# Substitutions in a minibinder against a Vibrio orphan protein

The starting design is a 64-residue helical minibinder that meets its target, an orphan protein from Vibrio, mainly through helices 2 and 3. All structures and outcomes here are computed predictions, with nothing measured.

Target sequence: MTAIYQLMELPEDFRTISLNVMSLASMLNGVNFNELRKQPTSNISLQPYWSDNVSCSSKEVLGENTSIPDIFVWLRTYLVLSSEAAKILSPYLESKGELLPIRVDDEPMYIFNCLQFGKEDLELCAKRYLNGIEDGYDTLAFDQDDVSEKLVFKSRLVGPTLFVTDEFKSLCESHKFKGLRFEPNLLAVF

Starting design: MTLKERAREKFKEYLEQQEPIETEEELFQLLEQFISGIAPPSYVRVILEEFDTEDILEVWREVQ

Here is the predicted structure of the unmutated complex.
Amino acid sequence: MTAIYQLMELPEDFRTISLNVMSLASMLNGVNFNELRKQPTSNISLQPYWSDNVSCSSKEVLGENTSIPDIFVWLRTYLVLSSEAAKILSPYLESKGELLPIRVDDEPMYIFNCLQFGKEDLELCAKRYLNGIEDGYDTLAFDQDDVSEKLVFKSRLVGPTLFVTDEFKSLCESHKFKGLRFEPNLLAVF
Amino acid sequence: MTLKERAREKFKEYLEQQEPIETEEELFQLLEQFISGIAPPSYVRVILEEFDTEDILEVWREVQ
């Protein structure tokens, strides 16, 4: 049985990118804002719309004098990677989604658009109820046979935040990539 | 009350805590912030799957 983690950001330690979905839509070709904001659940490929014009600056989040990390979560459902991290991780990620080129402060980086979902184990998942009315989940679990080799995936059940296997965590740690928090509480919000 | 109705109510409460929203661009930037950093994952899924642009605009009209 492999451990599964939710990928979360480190806002006190690292910078993020200064890019919103409306601006991104204006830089792409043939996808509008509403289609793009729904992409995490519609799971459309972004490659057909991608352009050479995607650029943005970085910004601090909660820290001071912080730097852009090797790999980080953007908008819950995407990863942003340095060129070095993308080069190293590409053989593992290219079958799981798309690495889409951007420039951040004029340096090449990549957005990873995850295009696969992990199958949840509905027998182990527990819905939460408030006064007899459904209110999300108390427990989220994935089918081990389904997710054991997926490395990175989304959930159709709770929302398209990113989940990873322990293998993905170990891969990042072996290369000393900074920027990700591997959260064992799959339902954590912060 | 459905999960959709709860998500709508939470988004409305979030907008009520903000400074007055003057443009659609500002509204959708606030939606992005709510989705990315505030809402529980199940509410995010519902907003992405079940809310059209008009649904978001209706919430905005109610807080003005």

On binder helix 2, F28 rests against target M22 and F33, and E32 hydrogen-bonds to the backbone of target V21. Helix 3 runs from the target loop around V158 to target K38 and T41. Binder R6 forms a salt bridge with target D135, and binder T53 hydrogen-bonds to target N34.

## Helix 3 beside target P160

Following V44->A, the complex shows improved predicted binding. This helix 3 valine only grazes target R76 and P160, and alanine similarly brushes G159 and P160. Elsewhere, binder I35 reaches target P160 and the backbone of binder E49 bonds to target K38, so the smaller side chain may let its neighbors settle closer. A44 is carried forward.

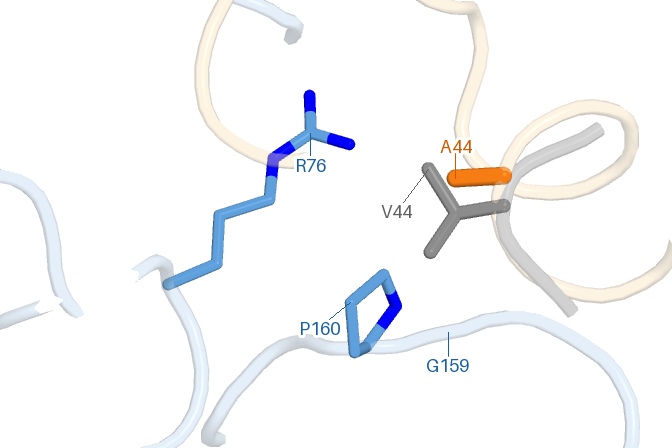
V44->A beside target R76, G159 and P160, with the old side chain gray, the new one orange and target residues blue. Throughout, dashed lines are the polar contacts of just the one model drawn; only those that persist from model to model count as bonds in the text.

Introducing L48->V, a turn further along, is predicted to raise binding. Valine keeps the backbone hydrogen bond to target K38 and the contacts with T41 and P160, while trading packing against P40 for K38. Binder F28 also reaches target R37, and binder P41 meets target L187. A compact hydrophobic group seems to fit better here, and V48 joins the best design so far.

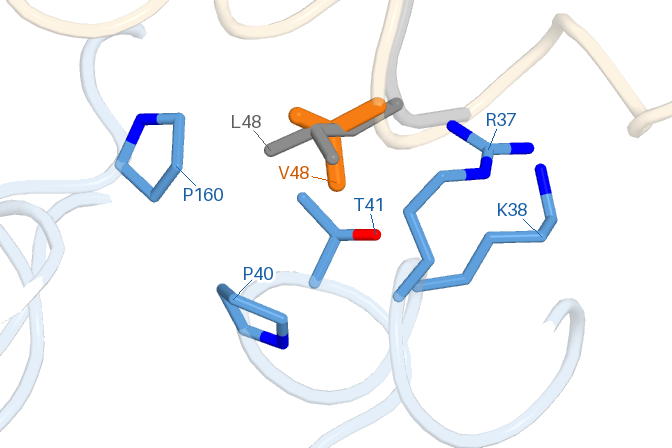
L48->V with target R37, K38, P40, T41 and P160.

A44->P is likely to be highly detrimental to binding. Proline presses against target G159, which alanine only brushes, and binder S36 loses its backbone bond to target R76. Proline is bulkier and lacks the amide hydrogen a helix uses, so it may distort this segment. A44 stays.

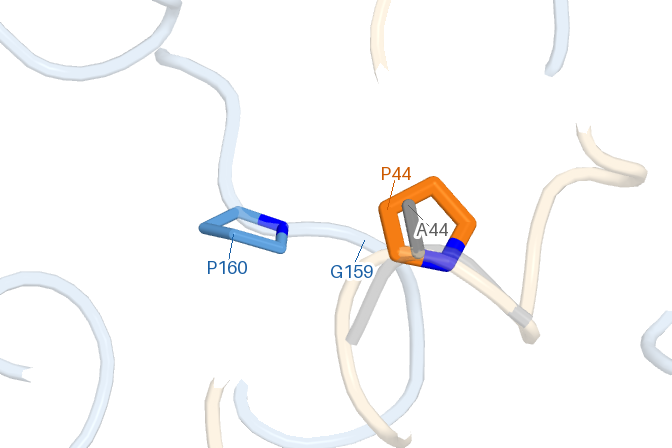
A44->P beside target G159 and P160.

## Helix 2 at target M22 and F33

In the F28->M variant, predicted binding is much weaker than in the best design so far. Methionine still touches target M22 and F33 but loses R37, and binder D52 gives up its salt bridge with target K38. A flexible chain probably fills this patch less well than a flat aromatic ring, so F28 remains.

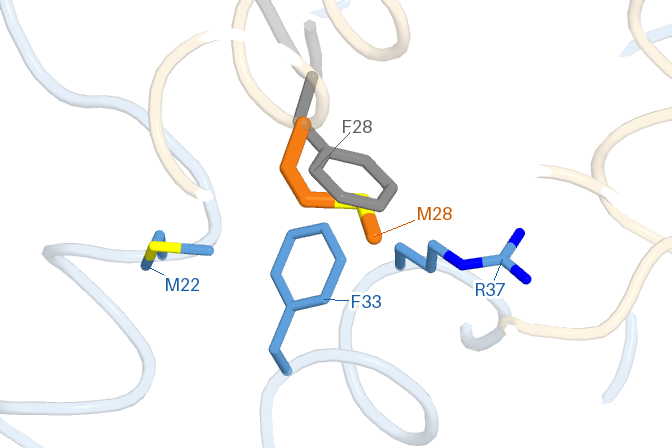
F28->M with target M22, F33 and R37.

## Helix 3 and the residues beyond it

A44->V is predicted to be strongly unfavorable for binding. The restored valine sits against target R76 and P160, making firmer contact than alanine, but the backbone bond between binder P41 and target G159 disappears. The extra bulk may act as a wedge, consistent with alanine outperforming both larger residues. It is not kept.

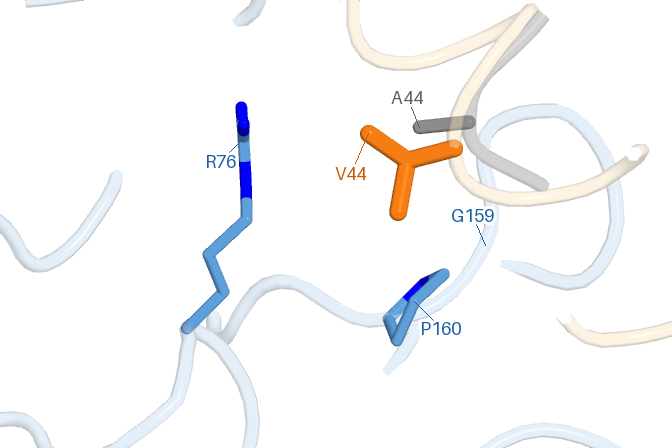
A44->V beside target R76, G159 and P160.

The F51->M variant is predicted to bind about as well as the best design so far. Both versions of this loop residue hydrogen-bond to target R37 and K38 through the backbone, which likely explains the tolerance. F51 is retained.

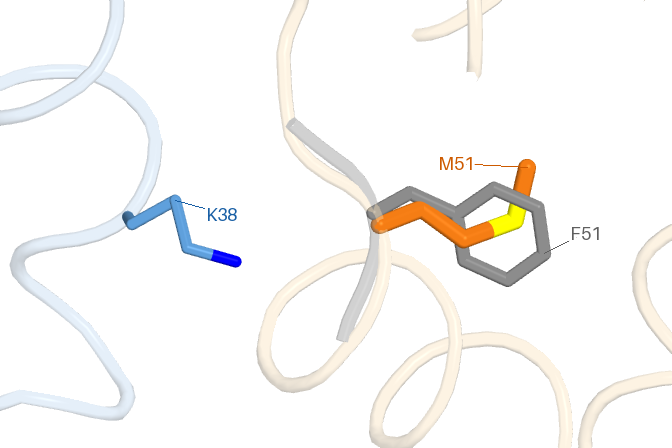
F51->M near target K38.

Following A44->V + T53->N, the complex shows impaired predicted binding. Valine again lies against target P160, and the bond from binder P41 to target G159 is again lost. On helix 4, asparagine keeps threonine's backbone bond to target N34, adds packing against F33 and N34, and shifts the side-chain hydrogen bond from N34 to R37. The loss is milder than with A44->V alone, suggesting that N53 partly compensates. The pair is not adopted.

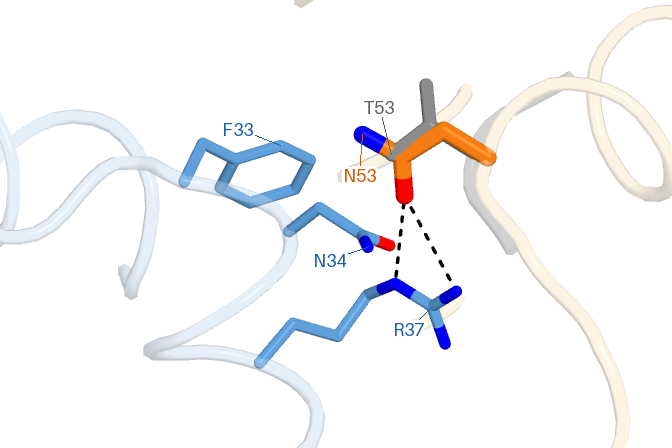
T53->N with target F33, N34 and R37.

## Helix 2 along target N20, V21 and L75

Introducing E32->D + Q33->I is expected to leave binding essentially intact. The shorter aspartate gives up the hydrogen bond to the target V21 backbone and rests against L75, perhaps an even exchange. Neither residue at binder position 33 makes lasting contact with the target. The best design so far is unchanged.

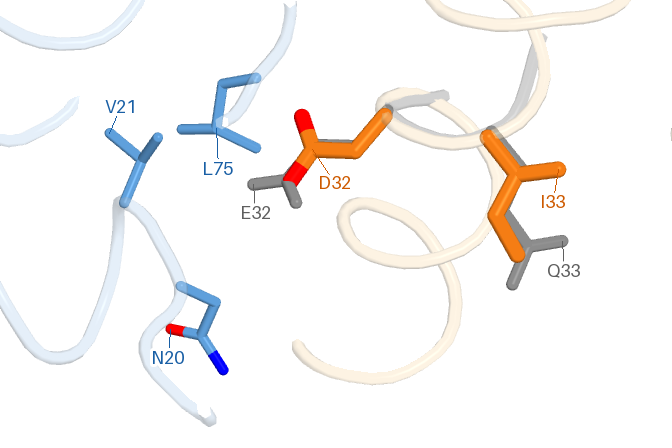
E32->D + Q33->I with target N20, V21 and L75.

Q29->E is likely neutral for binding. Glutamate hydrogen-bonds to target N20, which glutamine only skims. The new bond may merely repay the cost of taking a charged group partly out of water. Q29 stays.

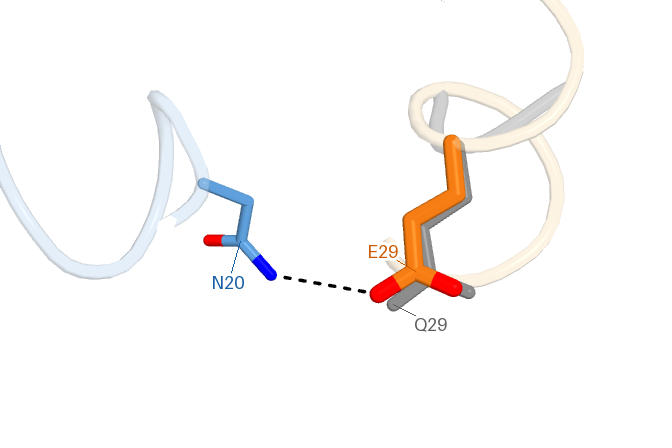
Q29->E beside target N20.

In the F28->L + E32->R variant, predicted binding is far weaker. The binder cannot be placed reliably, so its new contacts are unknown. The pair removes the ring that lies against target M22, F33 and R37, and reverses the charge beside V21. Either could be responsible, and neither is kept.

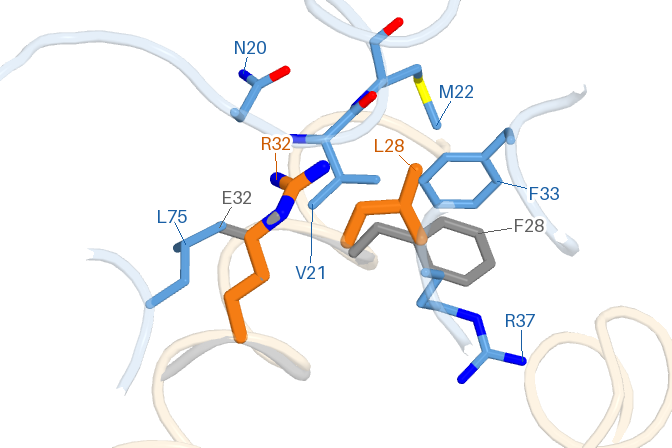
F28->L + E32->R laid onto the earlier design's pose, with target N20, V21, M22, F33, R37 and L75.

E25->R + E32->Q is predicted to be very unfavorable for binding. Arginine only skirts target N20, M22 and S23, where glutamate lies against M22. Glutamine touches target V21 without the hydrogen bond to its backbone. Both substitutions remove negative charge, but their effects cannot be separated, and the pair is dropped.

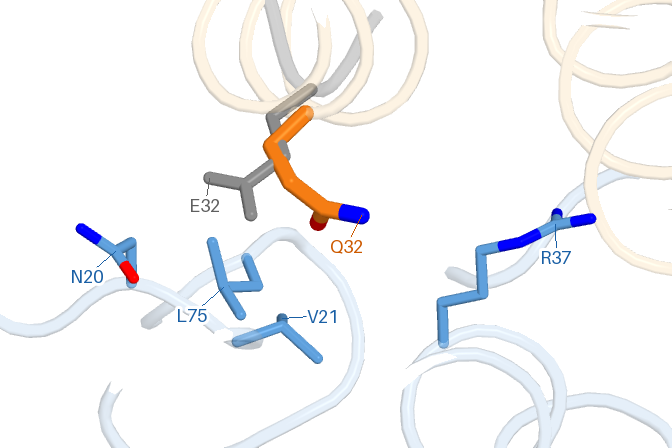
E32->Q with target N20, V21, R37 and L75.

The E25->D variant is a much weaker predicted binder than the best design so far. Aspartate keeps the charge but, one methylene shorter, hardly reaches target M22. Binder R45 also loses its backbone bond to target G159. Charge alone appears insufficient: glutamate's particular length and shape may be what suits M22. E25 remains.

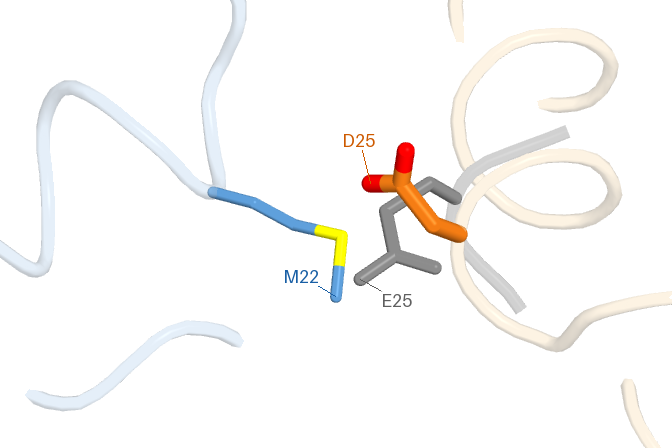
E25->D beside target M22.

Following S36->N, the complex shows about the same predicted binding. Asparagine preserves serine's backbone bond and packing with target R76 and adds L75, while binder F28 loses target R37. The backbone bond may matter more than the choice of small polar side chain. S36 stays.

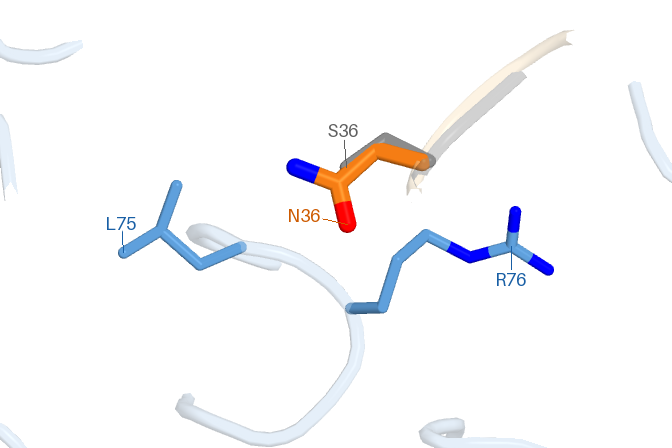
S36->N with target L75 and R76.

Introducing E32->D alone is expected to make little difference to binding. Aspartate loses the bond to target V21 and only grazes L75. That bond therefore seems dispensable, at least while an acidic residue is present. E32 is retained.

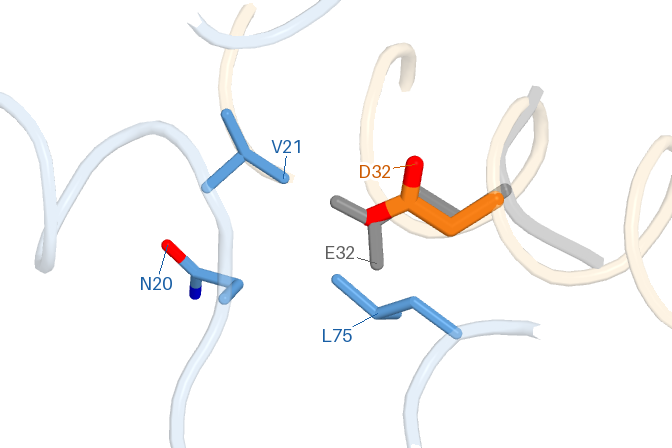
E32->D with target N20, V21 and L75.

## Around target K38, R76 and N34

A39->L + V48->T is likely to be severely detrimental to binding. In the loop before helix 3, alanine just brushes target V189, whereas leucine makes a backbone bond to R76. Threonine keeps valine's contacts with target K38 and T41 but loses P160. Its hydroxyl may suit that nonpolar spot poorly, or leucine may crowd the loop, but neither substitution is tested alone. Both are discarded.

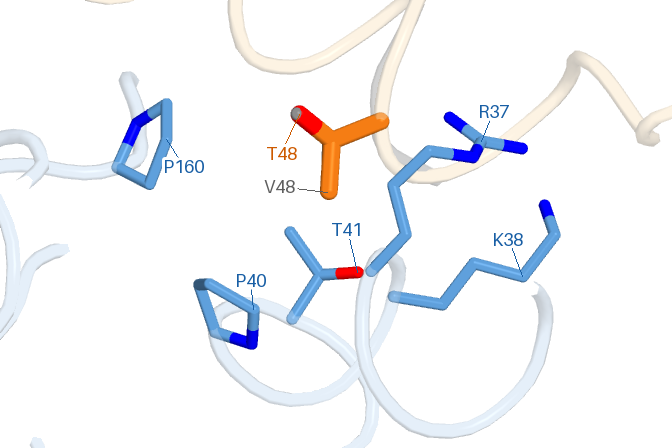
V48->T with target R37, K38, P40, T41 and P160.

In the G37->Y + T53->N variant, predicted binding is stronger than in the best design so far. The helix 2 glycine barely meets target V189 and F190, whereas tyrosine extends to E9, lying against it and forming a hydrogen bond. N53 again contacts target F33 and N34 and bonds to R37. Binder L31 also gains contact with target R37. Both new side chains plausibly contribute, though their shares are unknown, and both are kept.

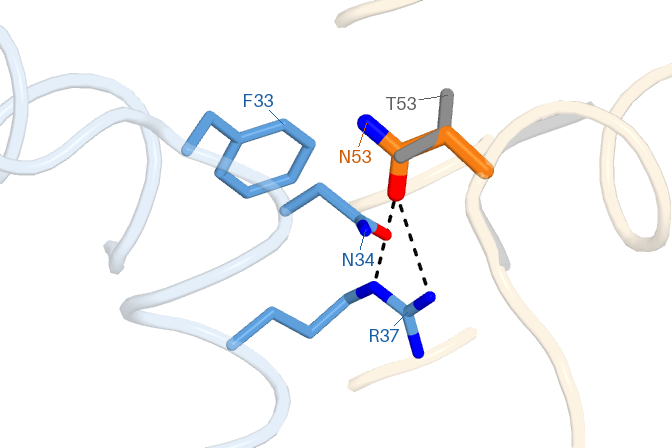
T53->N with target F33, N34 and R37.

## The resulting interface

The best design overall carries G37->Y + V44->A + L48->V + T53->N. It is predicted to bind far better than the start, with a confidently modelled interface.

Final design: MTLKERAREKFKEYLEQQEPIETEEELFQLLEQFISYIAPPSYARVIVEEFDNEDILEVWREVQ

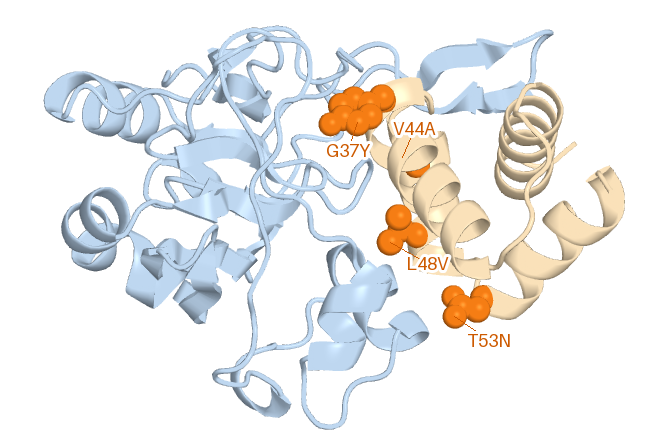
The whole final complex, with the target pale blue, the binder pale orange and side chains that differ from the start as orange spheres.

The predictions favor a binder that fits closely against target G159 and P160, with a small alanine at position 44 and a compact hydrophobic valine at 48. On helix 2, they favor aromatic F28 against target M22, F33 and R37, and full-length E25 against M22. Y37 and N53, favored as a pair, add hydrogen bonds to target E9 and R37.

Binder R6 and Y43 at target D135, and P41 and R45 along the target V158 loop, also carry the modelled interface, though they are never varied. Positions 29, 32, 33, 36 and 51 tolerate the particular substitutions E29, D32, I33, N36 and M51.

The predictions argue against valine or proline at 44, methionine at 28 and aspartate at 25. They also disfavor the pairs L28 with R32, R25 with Q32, and L39 with T48. An added contact is not enough in itself: it appears to help only when the surrounding fit survives.